The starting design was a 121-residue nanobody (VHH) modelled against prephenate dehydratase from Pseudomonadota. All structures and binding changes were computed, not measured in the lab.

Target: MRIGVSGDIGSFSEEAGQIYAAKAHMSQHTLHYLIDMEGVLAALDREEIDVGIFPFVNYNSGIVWPAFTAMGRHSFMPIDDIQLNVEQCLIGFADTQISEITELYSYTPAFEQCKGFINQHGFKTIDWGDTAKAARDLSLGILPRKAAVVASAQAAKSYNLSVLKQGIQDIQPNITRFIVVKRGNS

Starting nanobody: EVQLVESGGGLVQAGGFLRLSCELRGSTSIFDAVAWFRQAPGKEREFVAGMFLGTYYAEFVKGRFTISRDNAKSTVYLQMSSLKPEDTAIYFCARSLLFFVGPNTNFFPYWGRGTQVTVSS

Modelled complex:
Amino acid sequence: MRIGVSGDIGSFSEEAGQIYAAKAHMSQHTLHYLIDMEGVLAALDREEIDVGIFPFVNYNSGIVWPAFTAMGRHSFMPIDDIQLNVEQCLIGFADTQISEITELYSYTPAFEQCKGFINQHGFKTIDWGDTAKAARDLSLGILPRKAAVVASAQAAKSYNLSVLKQGIQDIQPNITRFIVVKRGNS
Amino acid sequence: EVQLVESGGGLVQAGGFLRLSCELRGSTSIFDAVAWFRQAPGKEREFVAGMFLGTYYAEFVKGRFTISRDNAKSTVYLQMSSLKPEDTAIYFCARSLLFFVGPNTNFFPYWGRGTQVTVSS
């Protein structure tokens, strides 16, 4: 079973894919990282994956509009969903102090989940399209070294970064629903 | 995993009223699209009412039933009035995929066990 997910290694979409594989009793599966919802649905259309998984709503911040834009361009069949309690983390290099940070990189829905924390510190937010990609690019020196990222603890571990503050989302529980789709008939 | 638990069914005389409850156990919100279906013996499940931001009713309801939600209790209600013997059925609540609200049961993978409503003449 080939499972396509939005985002990259360390993403919450990766976690949703693993949970779905367990729920569906898959003994063997592969995860395919397709960055965004358009990538997932296009790969499904091209028969490169068997099921696609991506977020469509967060119970605190609302509708994930890019999912609906992508769904409007493709034929698919929804077959299930996965709920995750998303814990957003402030991530950076171990030697970066929070007082030094002026810029956060992530994607806009993640910032919308963390408005209180962001406003309290007066951070400038820069949309980078994906939380796990922002963590990767910080680790590779593409982003300013003293910038921080809003992403999962797993993304920090995957890219050898540090969790500078855990659980920065405004509201707990912070539930995101992920839709599971298969190829449509026409 | 969301679980749905119906309650409030029972025996009532024609013209009477009941309030059914559907408790959504787990983490829930207004973004959970929920519907009531009913199934009489020997018949298929049919859509009664549904809720996602707005409310939606089957034609046979004709203003007799009202769906409502109490988010603090994670509970969706079906207030039934002017009950008729033909309303006798097992009533189920269900949560849909995406935000679908309508009669196609293929979009409802999560169902409660149902609660019996019996309307005597």

Numbering runs sequentially along each chain and follows no antibody scheme. The nanobody sat mainly on the target's strands, using CDR1 and CDR3. In CDR3, L97, L98, F99 and F107 covered a hydrophobic surface that included target F56, I63, F68, M71, P78 and I179. In CDR1, S29, F31 and D32 gathered around target Y59, while S27 lay against target I175. Salt bridges joined binder E1, D32 and R95 to target K23, R177 and D81, respectively. This design was the first lead, and each round made one substitution in the current lead.

## Round 1: S96G

S96G, in CDR3, left the nanobody with much weaker predicted binding. The serine had formed a backbone hydrogen bond with target R177, but the glycine variant could not be placed reliably on the target. Glycine can make the same backbone bond, so that contact alone does not explain the loss. Added flexibility may have unsettled the hydrophobic stretch of the loop that follows. S96 was kept.

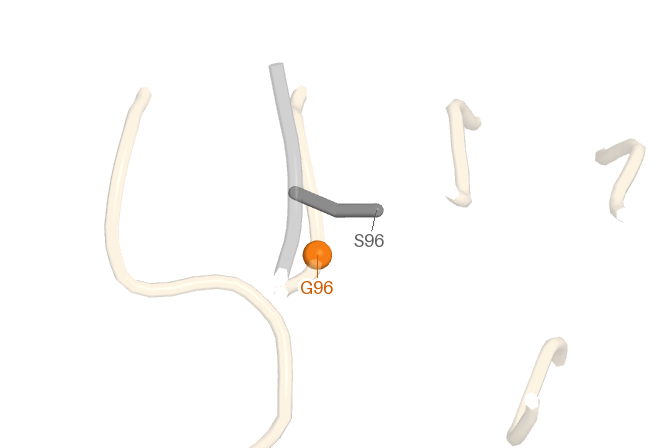
S96G in close-up, with the old side chain gray and the new residue orange; target residues, blue in other views, are too distant to appear. Each close-up shows one of several predicted models, with close polar atoms joined by dashes; some don't hold up in repeat predictions, and the text doesn't count them.

## Round 2: Y110S

When it came to Y110S, at the end of CDR3, modelled binding stayed about where it was. The tyrosine had hydrogen-bonded to target K23, D80 and the backbone of D81. Serine made no lasting contact, while binder R95 gained a hydrogen bond to target Y59. That bond may have compensated, or the tyrosine's bonds may have been worth little more than the bonds to water they replaced. The current lead retained Y110.

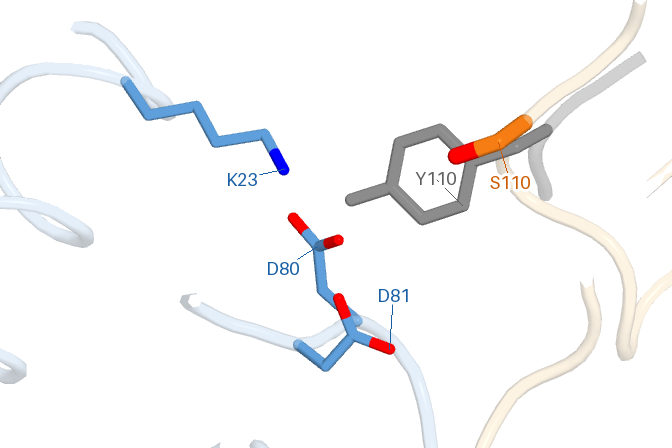
Y110S beside target K23, D80 and D81.

## Round 3: L98M

With L98M installed in CDR3, the nanobody was predicted to be a far inferior binder. Leucine had nestled among target F56, M71, P78 and I179, and no dependable binding mode emerged with methionine. Both side chains are hydrophobic and similar in volume, which suggests that the patch suited leucine's branched shape better than a longer, more flexible chain. The substitution was dropped.

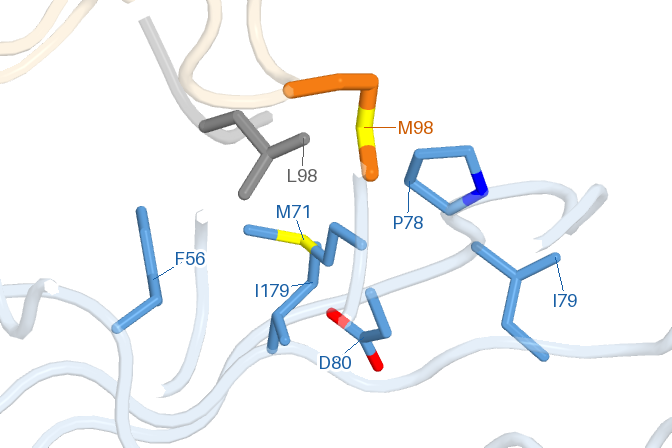
L98M among target residues including F56, M71, P78 and I179.

## Round 4: R95S

In terms of computed binding, R95S in CDR3 put the nanobody far below the current lead. Arginine had formed a salt bridge with target D81 and a hydrogen bond with Q83, and had rested against target R177 despite their shared positive charge. The variant's position on the target was uncertain. A short, neutral serine presumably could replace neither the charge pairing nor the broad contact surface, and R95 stayed.

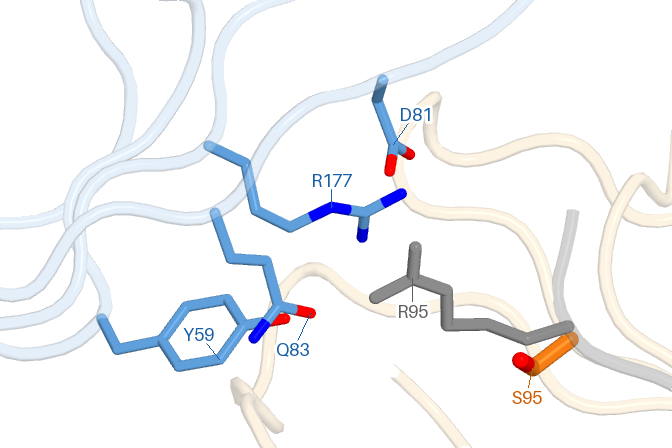
R95S overlaid on the lead's pose, with target Y59, D81, Q83 and R177.

## Round 5: S29P

The CDR1 substitution S29P was predicted to leave the nanobody binding much less tightly. Serine had lain against target Y59, whereas the proline variant had no well-defined placement. Proline restricts the backbone and removes its amide hydrogen, so it may have distorted the loop that also presents binder F31 and D32. It was not carried forward.

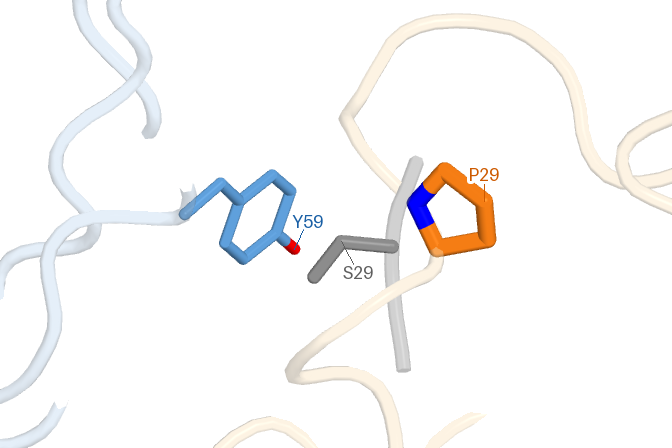
S29P superimposed on the lead's pose, next to target Y59.

## Round 6: L98Q

As for L98Q in CDR3, expected binding became far worse. Leucine's fit against target F56, M71, P78 and I179 gave way to a complex too uncertain to interpret. Glutamine lacks leucine's compact shape, as methionine does, and its polar amide was probably also costly to bury against nonpolar side chains. The starting design remained the current lead.

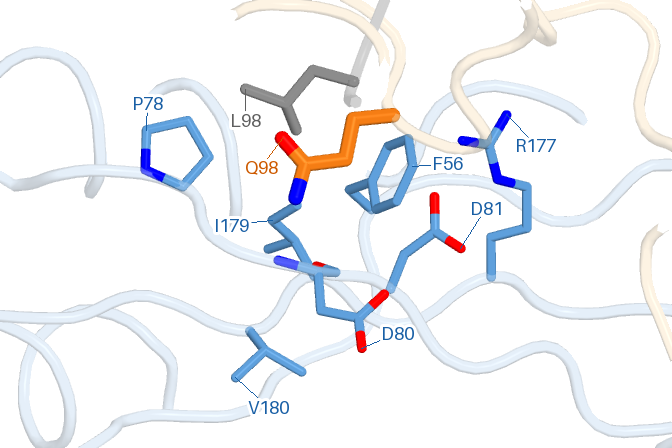
L98Q laid over the lead's pose, near target residues including F56, P78, R177 and I179.

## Round 7: S27Y

Carrying S27Y in CDR1, the nanobody emerged as a superior binder in the prediction. Serine had touched target I175 and made a backbone hydrogen bond to Q83. Tyrosine kept the I175 contact and reached target P173, although both its own bond to Q83 and the one from binder R95 disappeared. The ring's extra nonpolar contact apparently outweighed those losses. This variant became the current lead.

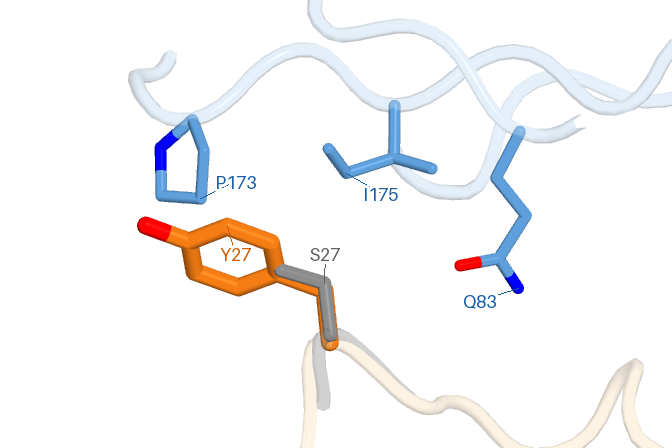
S27Y with target Q83, P173 and I175.

## Round 8: Y27W

For predicted binding, Y27W at the same CDR1 position made the nanobody superior to the current lead. Tyrosine had rested on target P173 and I175. Tryptophan gave up P173, kept I175 and spread along the target strand at Q83, L84 and N85, restoring the backbone hydrogen bond to Q83. The larger indole probably covered this surface more fully while letting the backbone sit favorably. W27 was carried forward.

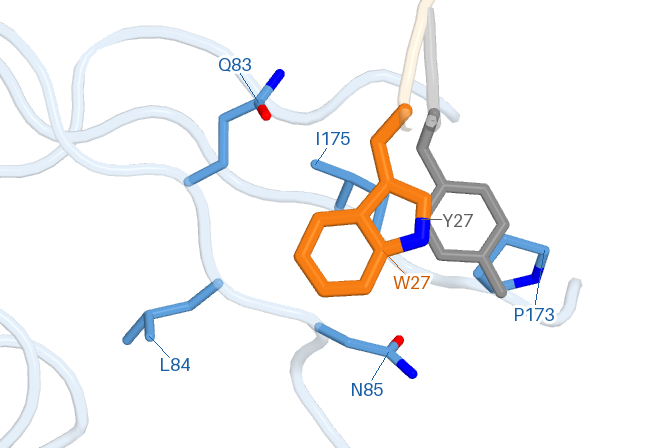
Y27W alongside target Q83, L84, N85, P173 and I175.

## Round 9: S29K

S29K in CDR1 left the nanobody with a far weaker modelled hold on the target. Where serine had fitted against target Y59, lysine yielded no trustworthy arrangement. Its length may have crowded the site, or its charge may have been poorly accommodated. Together with the proline result, this suggested a position with little tolerance for change, and S29 was retained.

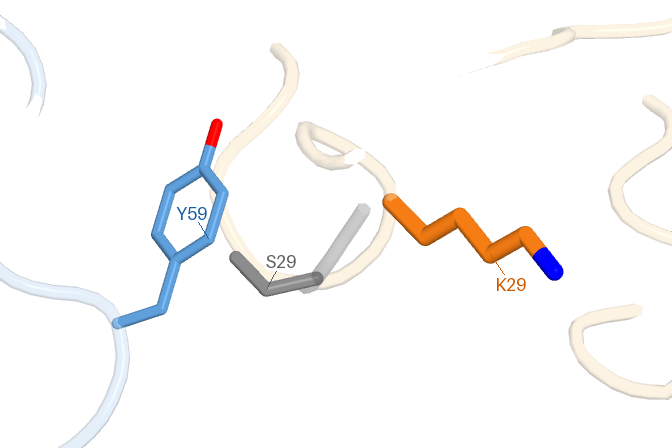
S29K beside target Y59.

## Round 10: F99V

In the case of F99V in CDR3, computed binding fell sharply. The phenyl ring had contacted target F56, V57 and I63 on the strands and F68 on a helix. The valine variant could not be positioned with confidence. Valine is also hydrophobic, but was probably too short to span that surface. The current lead kept F99.

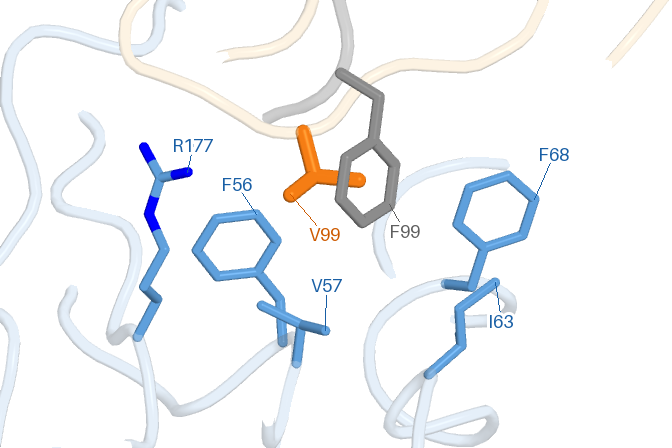
F99V with target F56, V57, I63, F68 and R177.

## Round 11: L98K

With L98K in CDR3, the design was expected to be a much poorer binder. No reliable interface replaced the one in which leucine met target F56, M71, P78 and I179. Burying a charge there would probably be expensive, although the equally large class of loss with neutral methionine suggested that shape mattered as well. L98 stayed.

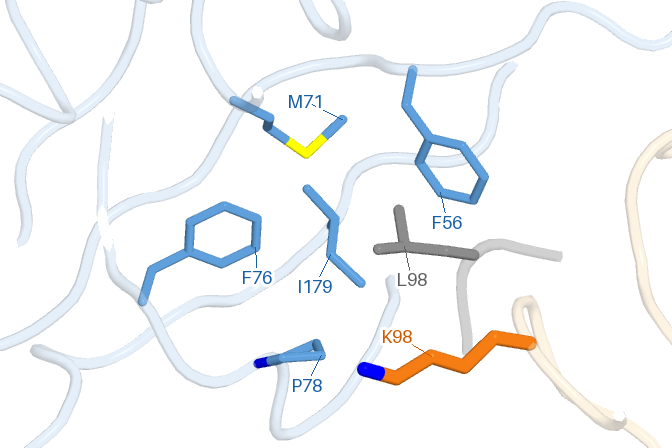
L98K overlaid on the lead's pose, with target F56, M71, F76, P78 and I179.

## Round 12: R95W

Judged by modelled binding, R95W in CDR3 made the nanobody far inferior to the current lead. Arginine had still paired with target D81 and leaned on R177, while the tryptophan variant's placement was unresolved. Small serine and bulky tryptophan both removed the positive charge, which pointed to the salt bridge as important, though arginine's shape may also have contributed. The substitution was set aside.

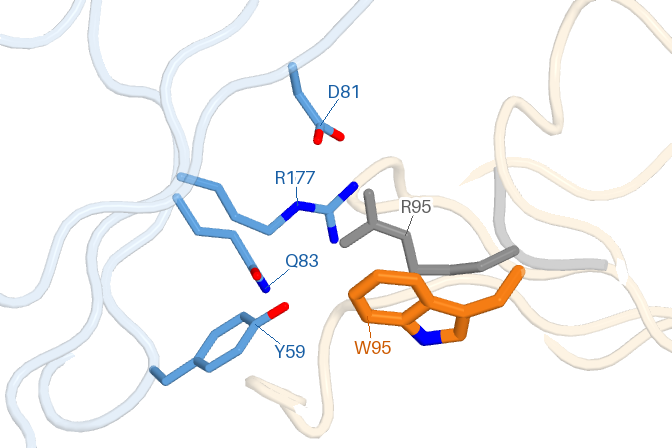
R95W superimposed on the lead's pose, with target Y59, D81, Q83 and R177.

## Round 13: W27V

W27V in CDR1 was predicted to leave the nanobody binding less tightly. Valine touched target P173 and I175 but lost tryptophan's contacts along Q83, L84 and N85, including the backbone hydrogen bond. Binder E1 also lost its salt bridge to target K23, while binder R95 gained hydrogen bonds to target Y59 and Q83. Those gains apparently did not make up for the losses, and W27 was retained.

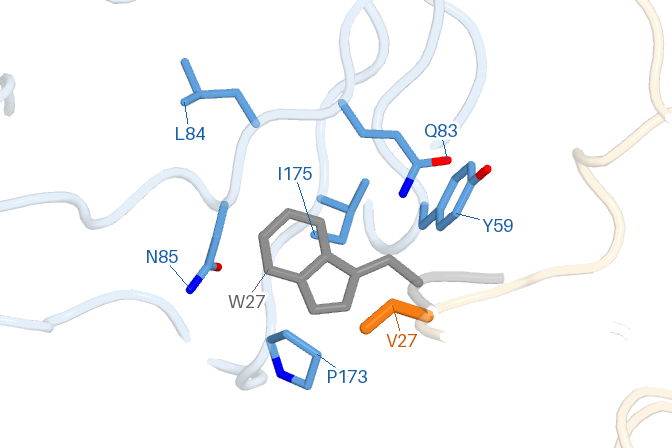
W27V with target Y59, Q83, L84, N85, P173 and I175.

## Round 14: F99G

When it came to F99G in CDR3, predicted binding got much worse. Glycine removed the side chain that had covered target F56, V57, I63 and F68, and no convincing bound arrangement remained. The loop may have loosened too, but the valine result made loss of the ring the simpler shared explanation. F99 stayed in place.

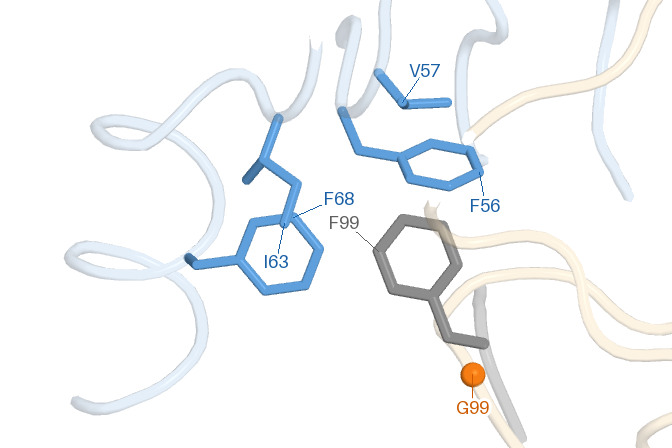
F99G laid over the lead's pose, with target F56, V57, I63 and F68.

## Round 15: S29D

With S29D installed in CDR1, the nanobody was computed to be a far inferior binder. Serine had sat against target Y59, and the aspartate variant's contacts could not be assigned reliably. Since both charges and proline fared badly, the position seemed to favor a small, neutral residue with an ordinary backbone, although the Y59 contact alone does not establish why. The current lead was unchanged.

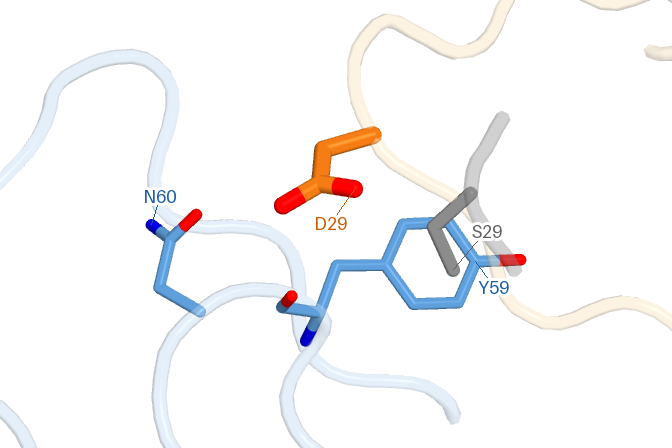
S29D overlaid on the lead's pose, near target Y59 and N60.

## The resulting design

The best design overall came from round 8. It differed from the start only by S27W, reached by way of tyrosine, and had better predicted binding and a confidently modelled interface.

Final nanobody: EVQLVESGGGLVQAGGFLRLSCELRGWTSIFDAVAWFRQAPGKEREFVAGMFLGTYYAEFVKGRFTISRDNAKSTVYLQMSSLKPEDTAIYFCARSLLFFVGPNTNFFPYWGRGTQVTVSS

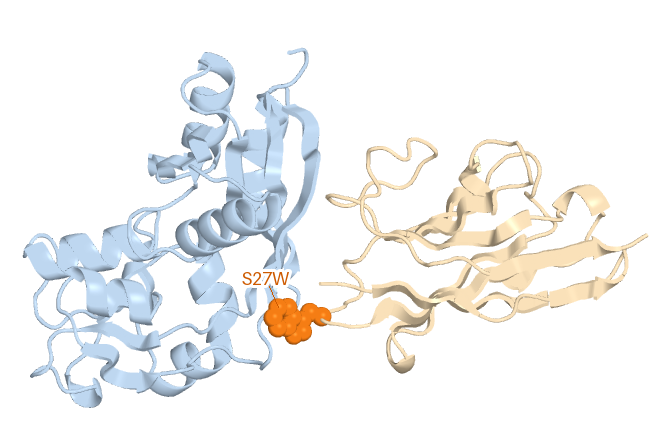
The whole final complex, with the target pale blue, the nanobody pale orange and the side chain introduced by S27W as orange spheres.

On this target, the predictions favored a closely fitted hydrophobic CDR3: leucine at binder position 98 against target F56, M71, P78 and I179, and phenylalanine at 99 across target F56, V57, I63 and F68. They also favored arginine at 95 opposite target D81, and serine at both 29 and 96. The gains came from an aromatic side chain at 27, best of all tryptophan lying along target Q83 to N85. Binder Y110 could become serine at little apparent cost. Binder E1, F31, D32, L97 and F107 also contacted the target, but their contributions went untested.

The changes to avoid, according to the predictions, were flexible or polar replacements for L98, smaller side chains in place of F99 or W27, loss of the arginine at 95, glycine at 96, and proline or a charge at 29.